Engineer: The target is diadenosine hexaphosphate hydrolase (ATP-forming) from Chloroflexota: MNDIGALAMIFDEQGRTLLVHQTYDDCKWAFPGGRVELGEAPWEAAVRETKEETGLEVEIVRLISVYYFSDRETLGFHFLCRVIGGQMRVDGNEISEAAFFEPTQLPTPMTVPARQRLADALANCAQPTLRVYDRVEIIR

The starting design is a 65-residue minibinder: MKKEKELELESLTKKGVEAFKKFFEELNESINDPKYDPEDSIELANKLVEIHKEFKKKRKEIKKK

Folding the sequences together gives this model.
């Protein structure tokens, strides 16, 4: 099983961020994305998963952050993306809905690292942000 | 014994965290260089994937003993 993930950061014209509502586990809100497949680069996975989950076609703008979750031994990449096509639609299986949220009014449940990924994206540093988490907390 | 395997895996996990922290520090110093090229972010992502794969492979080898 591949334990590398890749996520997409997408902003609309109002500066709201796109999140998807998962149907499994704690039914969390998360950025579009998923596991990197064998023979796939992390940025390819971010593009593929975004299309699968939301119908949107995106291109990579830059790498925002890489988080290592030591308690789960997983590595997660988060890319700033630009929509270049497609139509928003939810896949219906693993994702129940997708919506844009104001950065100051994020939905719950959501993990603490997921909220930090948004903060890192908004800081808009030229350099990718690297973080290590030894546990993942959920904000309700 | 299963306890010996568990201790070896725990030790490797600690080594893995330290290796990633060291690599993150070195990379962070490199990418904060004013001459940093944004396309280098993709190359850095690939390097992190390879480090992760190496530690994952070692964990699998211990589990098979």
């Amino acid at each position: 099983m591949n334990d590398i993930g890749a996520l997409a950061m997408i902003f609309d014209e109002q500066g709201r961020t796109l999140l998807v509502h998962q149907t499994y586990d704690d039914c969390k809100w998360a950025f579009p994305g998923g596991r990197v497949e064998l023979g796939e680069a992390p940025w390819e996975a971010a593009v593929r998963e975004t299309k699968e989950e939301t119908g949107l076609e995106v291109e990579i703008v830059r790498l925002i952050s890489v988080y290592y979750f030591s308690d789960r031994e997983t590595l997660g990449f988060h890319f700033l993306c630009r929509v270049i096509g497609g139509q928003m639609r939810v896949d219906g299986n693993e994702i129940s809905e997708a919506a844009f949220f104001e950065p100051t009014q994020l939905p719950t449940p959501m993990t603490v690292p997921a909220r930090q990924r948004l903060a890192d994206a908004l800081a808009n540093c030229a350099q990718p942000t690297l973080r290590v988490y030894d546990r993942v907390e959920i904000i309700r | 014994m299963k306890k010996e395997k568990e201790l070896e895996l725990e030790s490797l996990t600690k080594k893995g965290v330290e290796a990633f922290k060291k690599f993150f520090e070195e990379l962070n110093e490199s990418i904060n260089d004013p001459k940093y090229d944004p396309e280098d972010s993709i190359e850095l992502a690939n390097k992190l994937v390879e480090i992760h794969k190496e530690f994952k492979k070692k964990r699998k080898e211990i589990k098979k003993k």

How does it sit?

Analyst: It has two helices joined by a loop, with no reliable placement on the target. Every structure and binding outcome here is computed, and none is measured in an assay.

Engineer: Binder Phe24, in helix 1, has no dependable contacts yet. Would p.Phe24Val hold the target more firmly?

Analyst: No, less firmly, by prediction. The placement stays uncertain, so contacts cannot explain why.

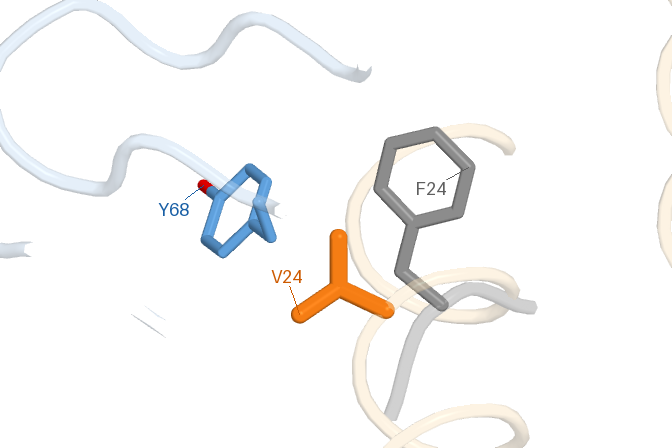
The p.Phe24Val change near target Tyr68, with the old binder overlaid on the new pose, the old side chain gray, the new orange and target residues blue. Throughout, dashed lines are the polar contacts of just the one model drawn; some don't hold up in repeat predictions, and the text doesn't count them.

Engineer: Binder Pro38, in helix 2, also lacks a known partner. Is p.Pro38Leu neutral?

Analyst: No, it is predicted to be highly beneficial and becomes the running best. Leu38 rests against target Ile60. Added hydrophobic contact, or release from proline's backbone constraints, may help the binder settle.

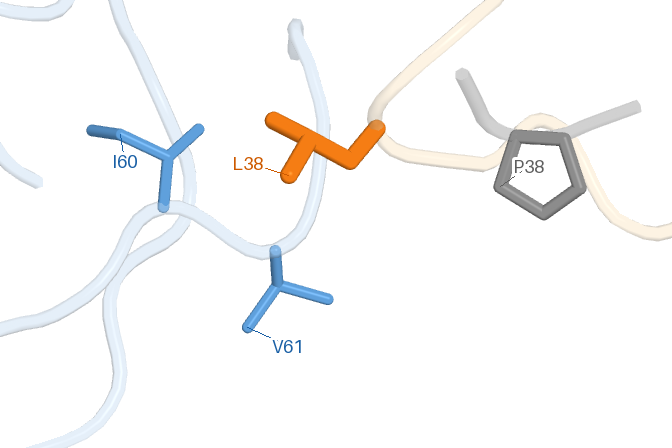
The p.Pro38Leu change, overlaid beside target Ile60 and Val61.

Engineer: Binder loop residue Asn28 lies against target Gln127. What follows from p.Asn28Pro?

Analyst: Enhanced predicted binding, so it joins Leu38 in the running best. The Pro28 backbone hydrogen-bonds to Gln127, perhaps because proline holds the loop in a suitable shape.

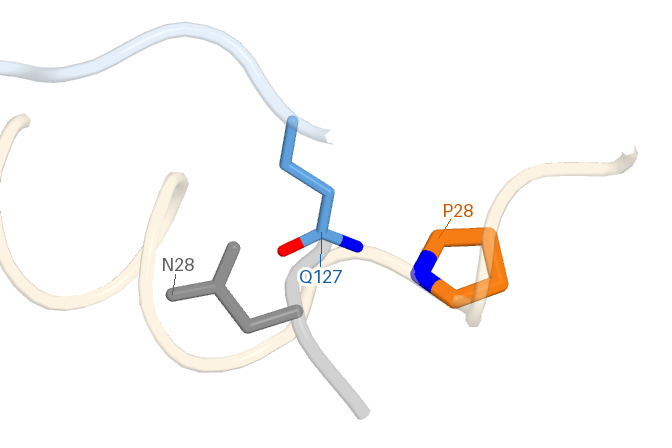
The p.Asn28Pro change, overlaid beside target Gln127.

Engineer: In helix 1, binder Phe20 meets target Tyr68, Leu75 and Leu130, while binder Phe24 covers target Val66, Pro128, Thr129 and Leu130. In helix 2, Arg59 forms a salt bridge with target Glu73. Does p.Phe20Tyr + p.Phe24Gln + p.Arg59Lys favour binding?

Analyst: It strongly disfavours modelled binding. Tyr20 keeps the same partners and Lys59 keeps the bridge, but Gln24 only grazes its patch, and binder Val17 and Lys21 lose contacts. Losing the ring at 24 is a plausible cause, though this mutant cannot isolate it.

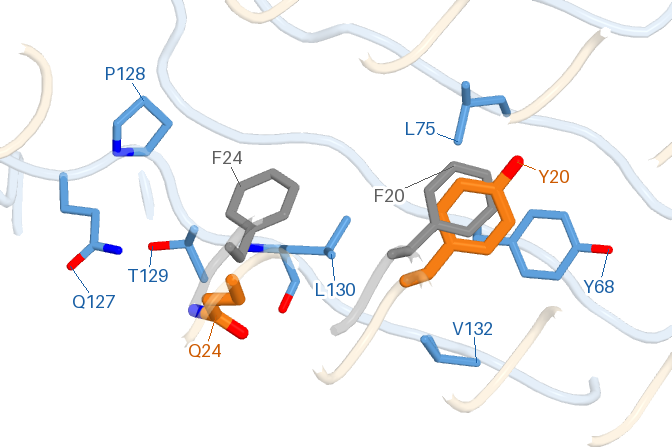
The p.Phe20Tyr + p.Phe24Gln changes near target Tyr68, Leu75, Pro128 and Leu130.

Engineer: Binder Ser41, in helix 2, touches target Arg62 and Leu63 and hydrogen-bonds to the latter's backbone. Does p.Ser41Ala hold on more tightly?

Analyst: Seemingly not; its predicted grip loosens sharply. Alanine keeps both neighbours but lacks the hydroxyl, suggesting that the hydrogen bond matters.

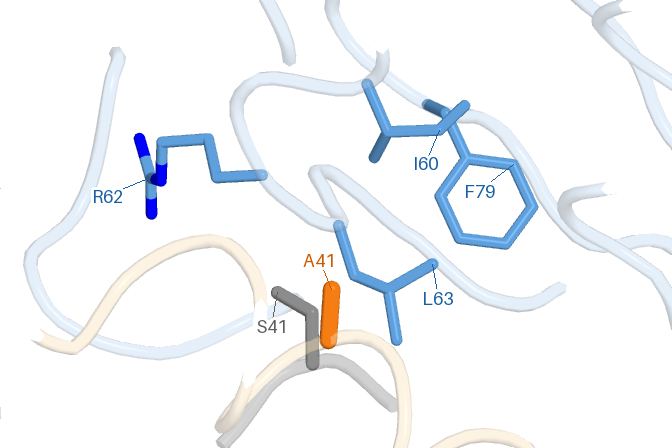
The p.Ser41Ala change near target Arg62 and Leu63.

Engineer: Back at binder Phe24, on the patch around target Val66 and Leu130, is p.Phe24His a gain, a loss or neutral?

Analyst: A large computed loss. Histidine touches Leu130 and hydrogen-bonds to the backbone of target Pro128, but loses Val66. A smaller, more polar ring probably covers this greasy surface poorly.

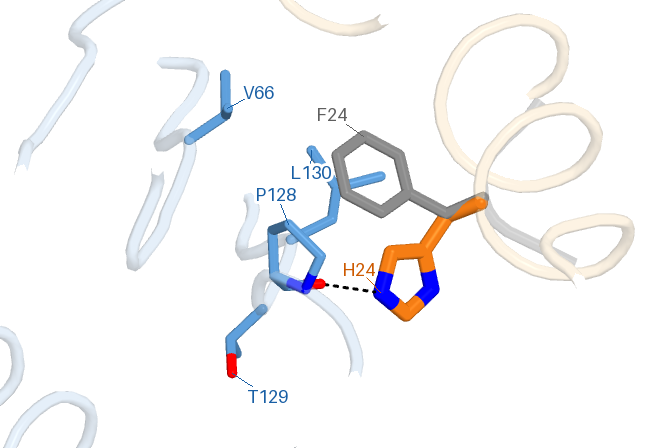
The p.Phe24His change near target Val66, Pro128 and Leu130.

Engineer: Would removing that ring from the patch with p.Phe24Ala give a firmer hold?

Analyst: No, a much weaker one is expected. Alanine reaches only target Leu130, which binder Lys21 no longer touches. Being nonpolar seems insufficient without bulk.

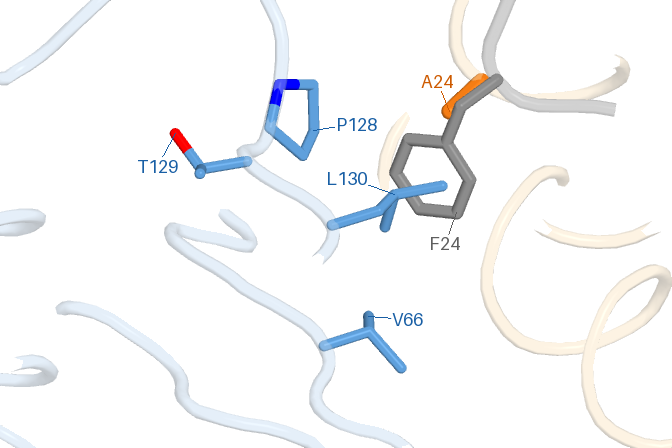
The p.Phe24Ala change near target Val66, Pro128 and Leu130.

Engineer: Binder Glu29, in the loop, just brushes target Gln127. Is p.Glu29Tyr neutral?

Analyst: Yes, about neutral in the predictions, and it is not kept. Tyrosine lies more fully against Gln127, but that contact apparently adds little.

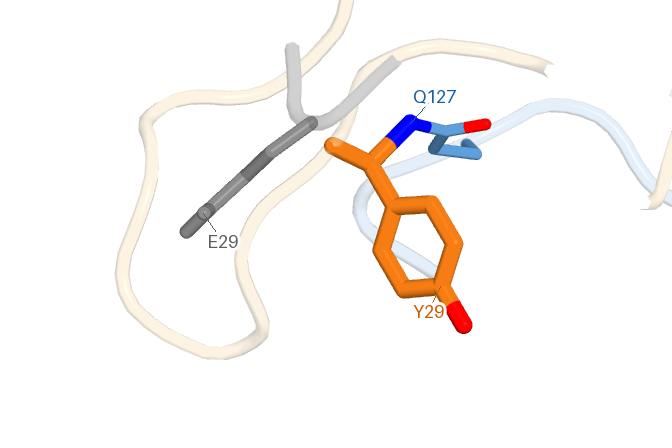
The p.Glu29Tyr change near target Gln127.

Engineer: Binder Ile42, in helix 2, leans on target Trp43. What is the consequence of p.Ile42Ala?

Analyst: Reduced predicted binding. Alanine still touches Trp43 but probably covers less of its broad ring. The bond from binder Pro28 to target Gln127 also disappears.

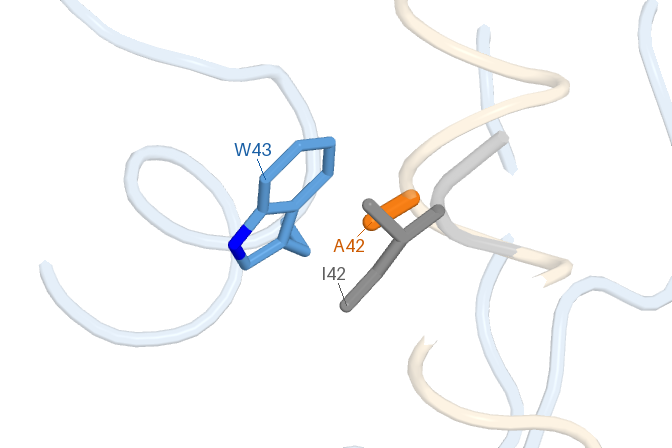
The p.Ile42Ala change near target Trp43.

Engineer: Binder Glu29, Ile42 and Arg59 meet target Gln127, Trp43 and Glu73, respectively. Does p.Glu29Ser + p.Ile42Thr + p.Arg59Glu favour binding?

Analyst: It heavily disfavours binding in the model. Ser29 has no lasting contact, Thr42 stays on Trp43, and Glu59 puts negative charge beside Glu73. Repulsion probably contributes, although the changes are not separated.

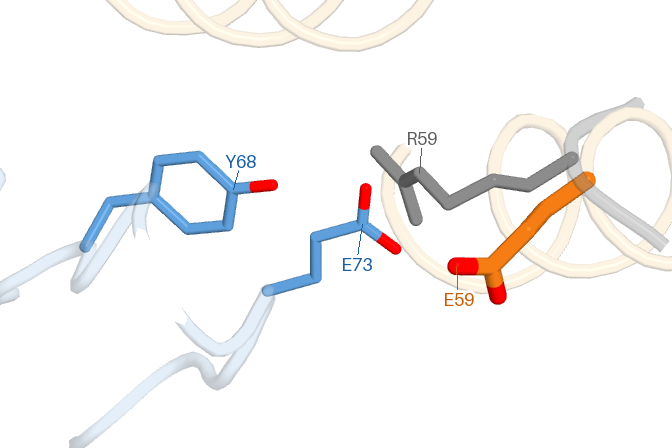
The p.Arg59Glu change near target Tyr68 and Glu73.

Engineer: Binder Phe20 nestles among target Tyr68, Leu75 and Leu130. Does p.Phe20Ala grip more tightly?

Analyst: Seemingly not; the computed grip loosens. Ala20 only skims Leu130, and binder Val17, Lys21 and Phe24 each lose a partner. The ring may help seat this whole stretch of helix.

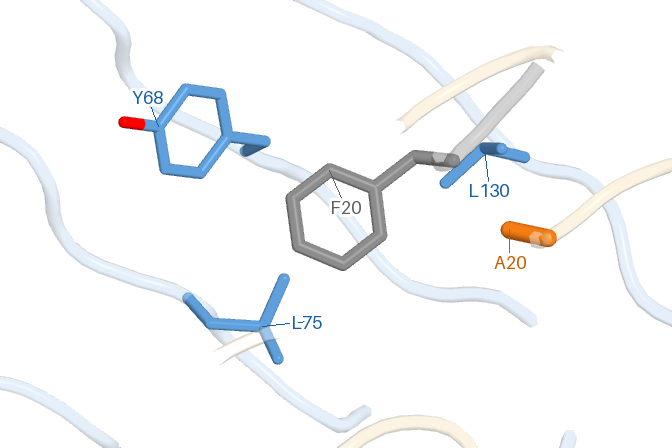
The p.Phe20Ala change near target Tyr68, Leu75 and Leu130.

Engineer: Binder Phe24 covers the target's Val66 patch, while Ile42 and Asn46 in helix 2 share target Trp43. How would you label p.Phe24Gln + p.Ile42Val + p.Asn46Trp?

Analyst: A large predicted loss. Val42 and Trp46 both touch Trp43, and Trp46 adds target Ala41. Gln24 keeps only target Leu130, hydrogen-bonding to its backbone. That fits the other losses at 24, though any of these changes could contribute.

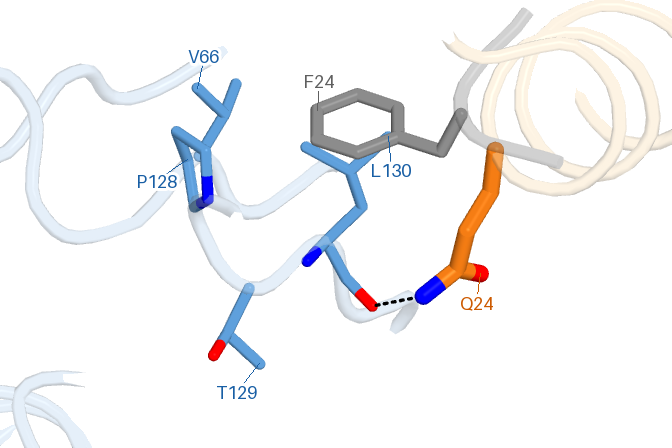
The p.Phe24Gln change near target Val66, Pro128 and Leu130.

Engineer: Binder Arg59 pairs with the charge of target Glu73. Would p.Arg59Thr hold more firmly?

Analyst: No, far less firmly, by prediction. Threonine hydrogen-bonds to Glu73, and binder Lys56 and Lys63 form salt bridges to it, while the Pro28 bond is lost. These substitutes apparently cannot replace a long, positive side chain at 59.

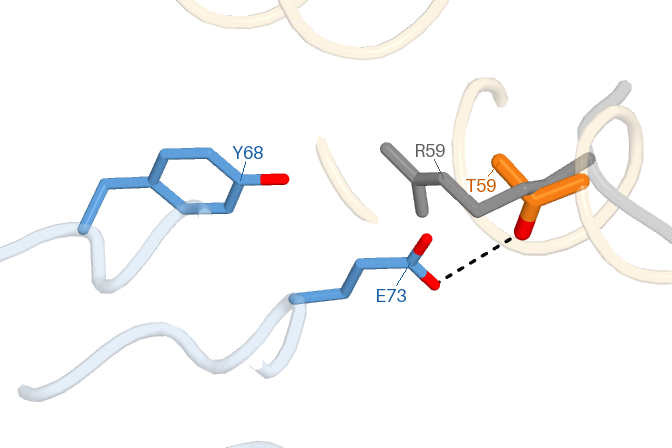
The p.Arg59Thr change near target Tyr68 and Glu73.

Engineer: Binder Ser41 bonds to the backbone of target Leu63, beside Arg62. Is p.Ser41Trp neutral?

Analyst: No, it is predicted to be detrimental, though less so than alanine. Tryptophan keeps both neighbours and reaches target Pro128, but loses the hydrogen bond. Extra packing may partly compensate.

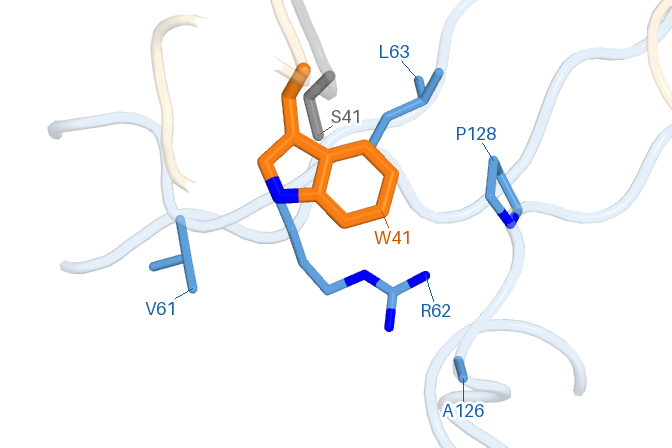
The p.Ser41Trp change near target Arg62, Leu63 and Pro128.

Engineer: Binder Pro28 bonds to target Gln127. In helix 2, Leu48 sits against target Val66 and Phe77, and binder Lys53 has no regular partner. What does p.Pro28Asn + p.Leu48His + p.Lys53Arg do?

Analyst: It greatly reduces predicted binding and leaves the placement uncertain, so there are no new contacts to interpret. Undoing the helpful proline and putting a polar ring on a hydrophobic patch may both hurt.

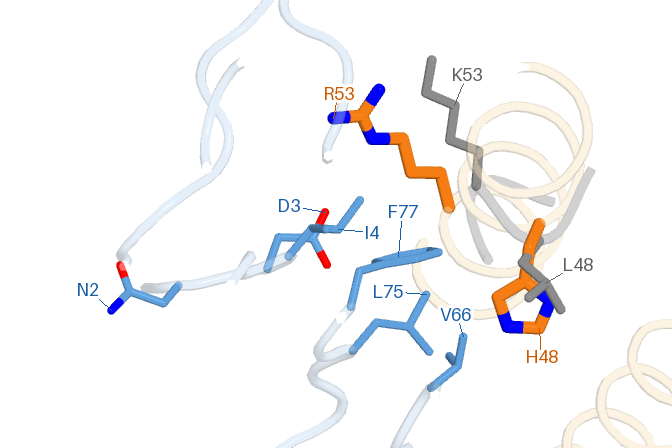
The p.Leu48His + p.Lys53Arg changes near target Asp3, Ile4, Val66 and Phe77.

Engineer: Binder loop residues Asp33 and Lys35 make no consistent contact, while Ile42 rests on target Trp43. Does p.Asp33Gly + p.Lys35Pro + p.Ile42Lys favour binding?

Analyst: It favours predicted binding and becomes the running best. Gly33 stays free, Pro35 meets target Ala126, and Lys42 remains on Trp43, plausibly through its long hydrocarbon stem. Binder Leu38 gains a backbone-to-backbone hydrogen bond with target Val61, while the Pro28 bond goes. The loop may be reshaped, but no single change can take the credit.

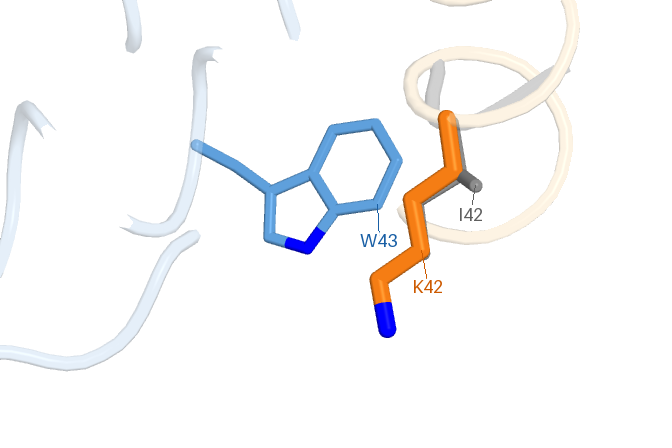
The p.Ile42Lys change near target Trp43.

Engineer: Binder Gly16, in helix 1, has no stable target contact. Does p.Gly16Tyr hold on more tightly?

Analyst: Seemingly not; its modelled grip loosens. Tyrosine finds no lasting partner either, so the contacts leave this unexplained.

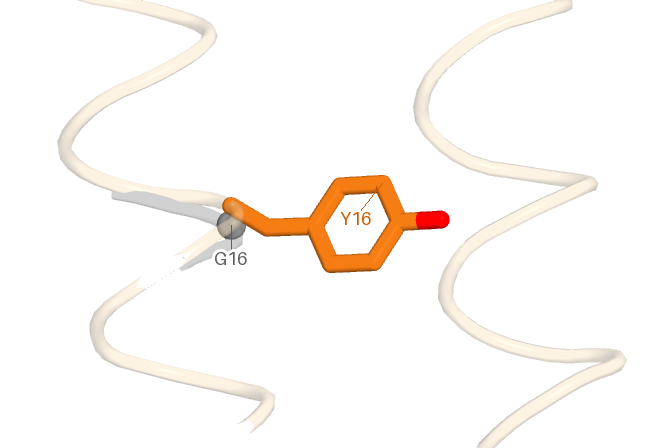
The p.Gly16Tyr change, with no target residue close enough to draw.

Engineer: Which design is best overall?

Analyst: The one carrying p.Asn28Pro + p.Asp33Gly + p.Lys35Pro + p.Pro38Leu + p.Ile42Lys, which has a confidently modelled interface and far better predicted binding than the start: MKKEKELELESLTKKGVEAFKKFFEELPESINGPPYDLEDSKELANKLVEIHKEFKKKRKEIKKK

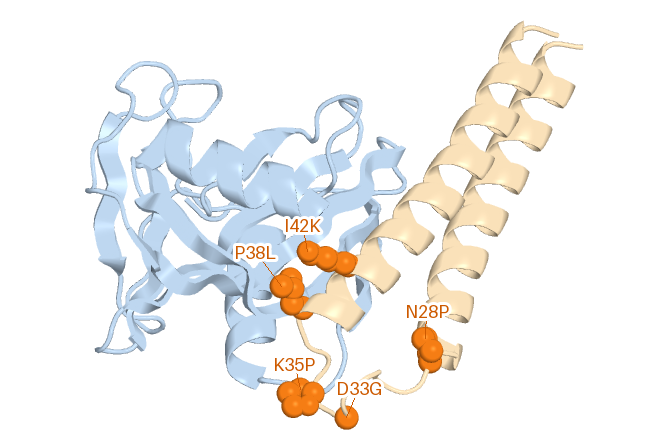
The final complex, with the target pale blue, the binder pale orange and side chains that differ from the start as orange spheres.

Engineer: What does this target want from a binder?

Analyst: The predictions favour large hydrophobic rings at binder positions 20 and 24, over target Val66, Tyr68, Leu75 and Leu130. Along helix 2, they favour leucine at 38 against target Ile60, serine at 41 bonding to the target's Leu63 backbone, a sizeable side chain at 42 on target Trp43, and arginine at 59 opposite target Glu73. Proline suits loop position 28. Binder Leu48 and Val49 also cover target Phe77, though no mutant isolates their roles.

The predictions argue against shrinking either ring, making 24 polar, removing the hydroxyl at 41, trimming 42 to alanine or giving up the positive charge at 59, even when new contacts appear in exchange.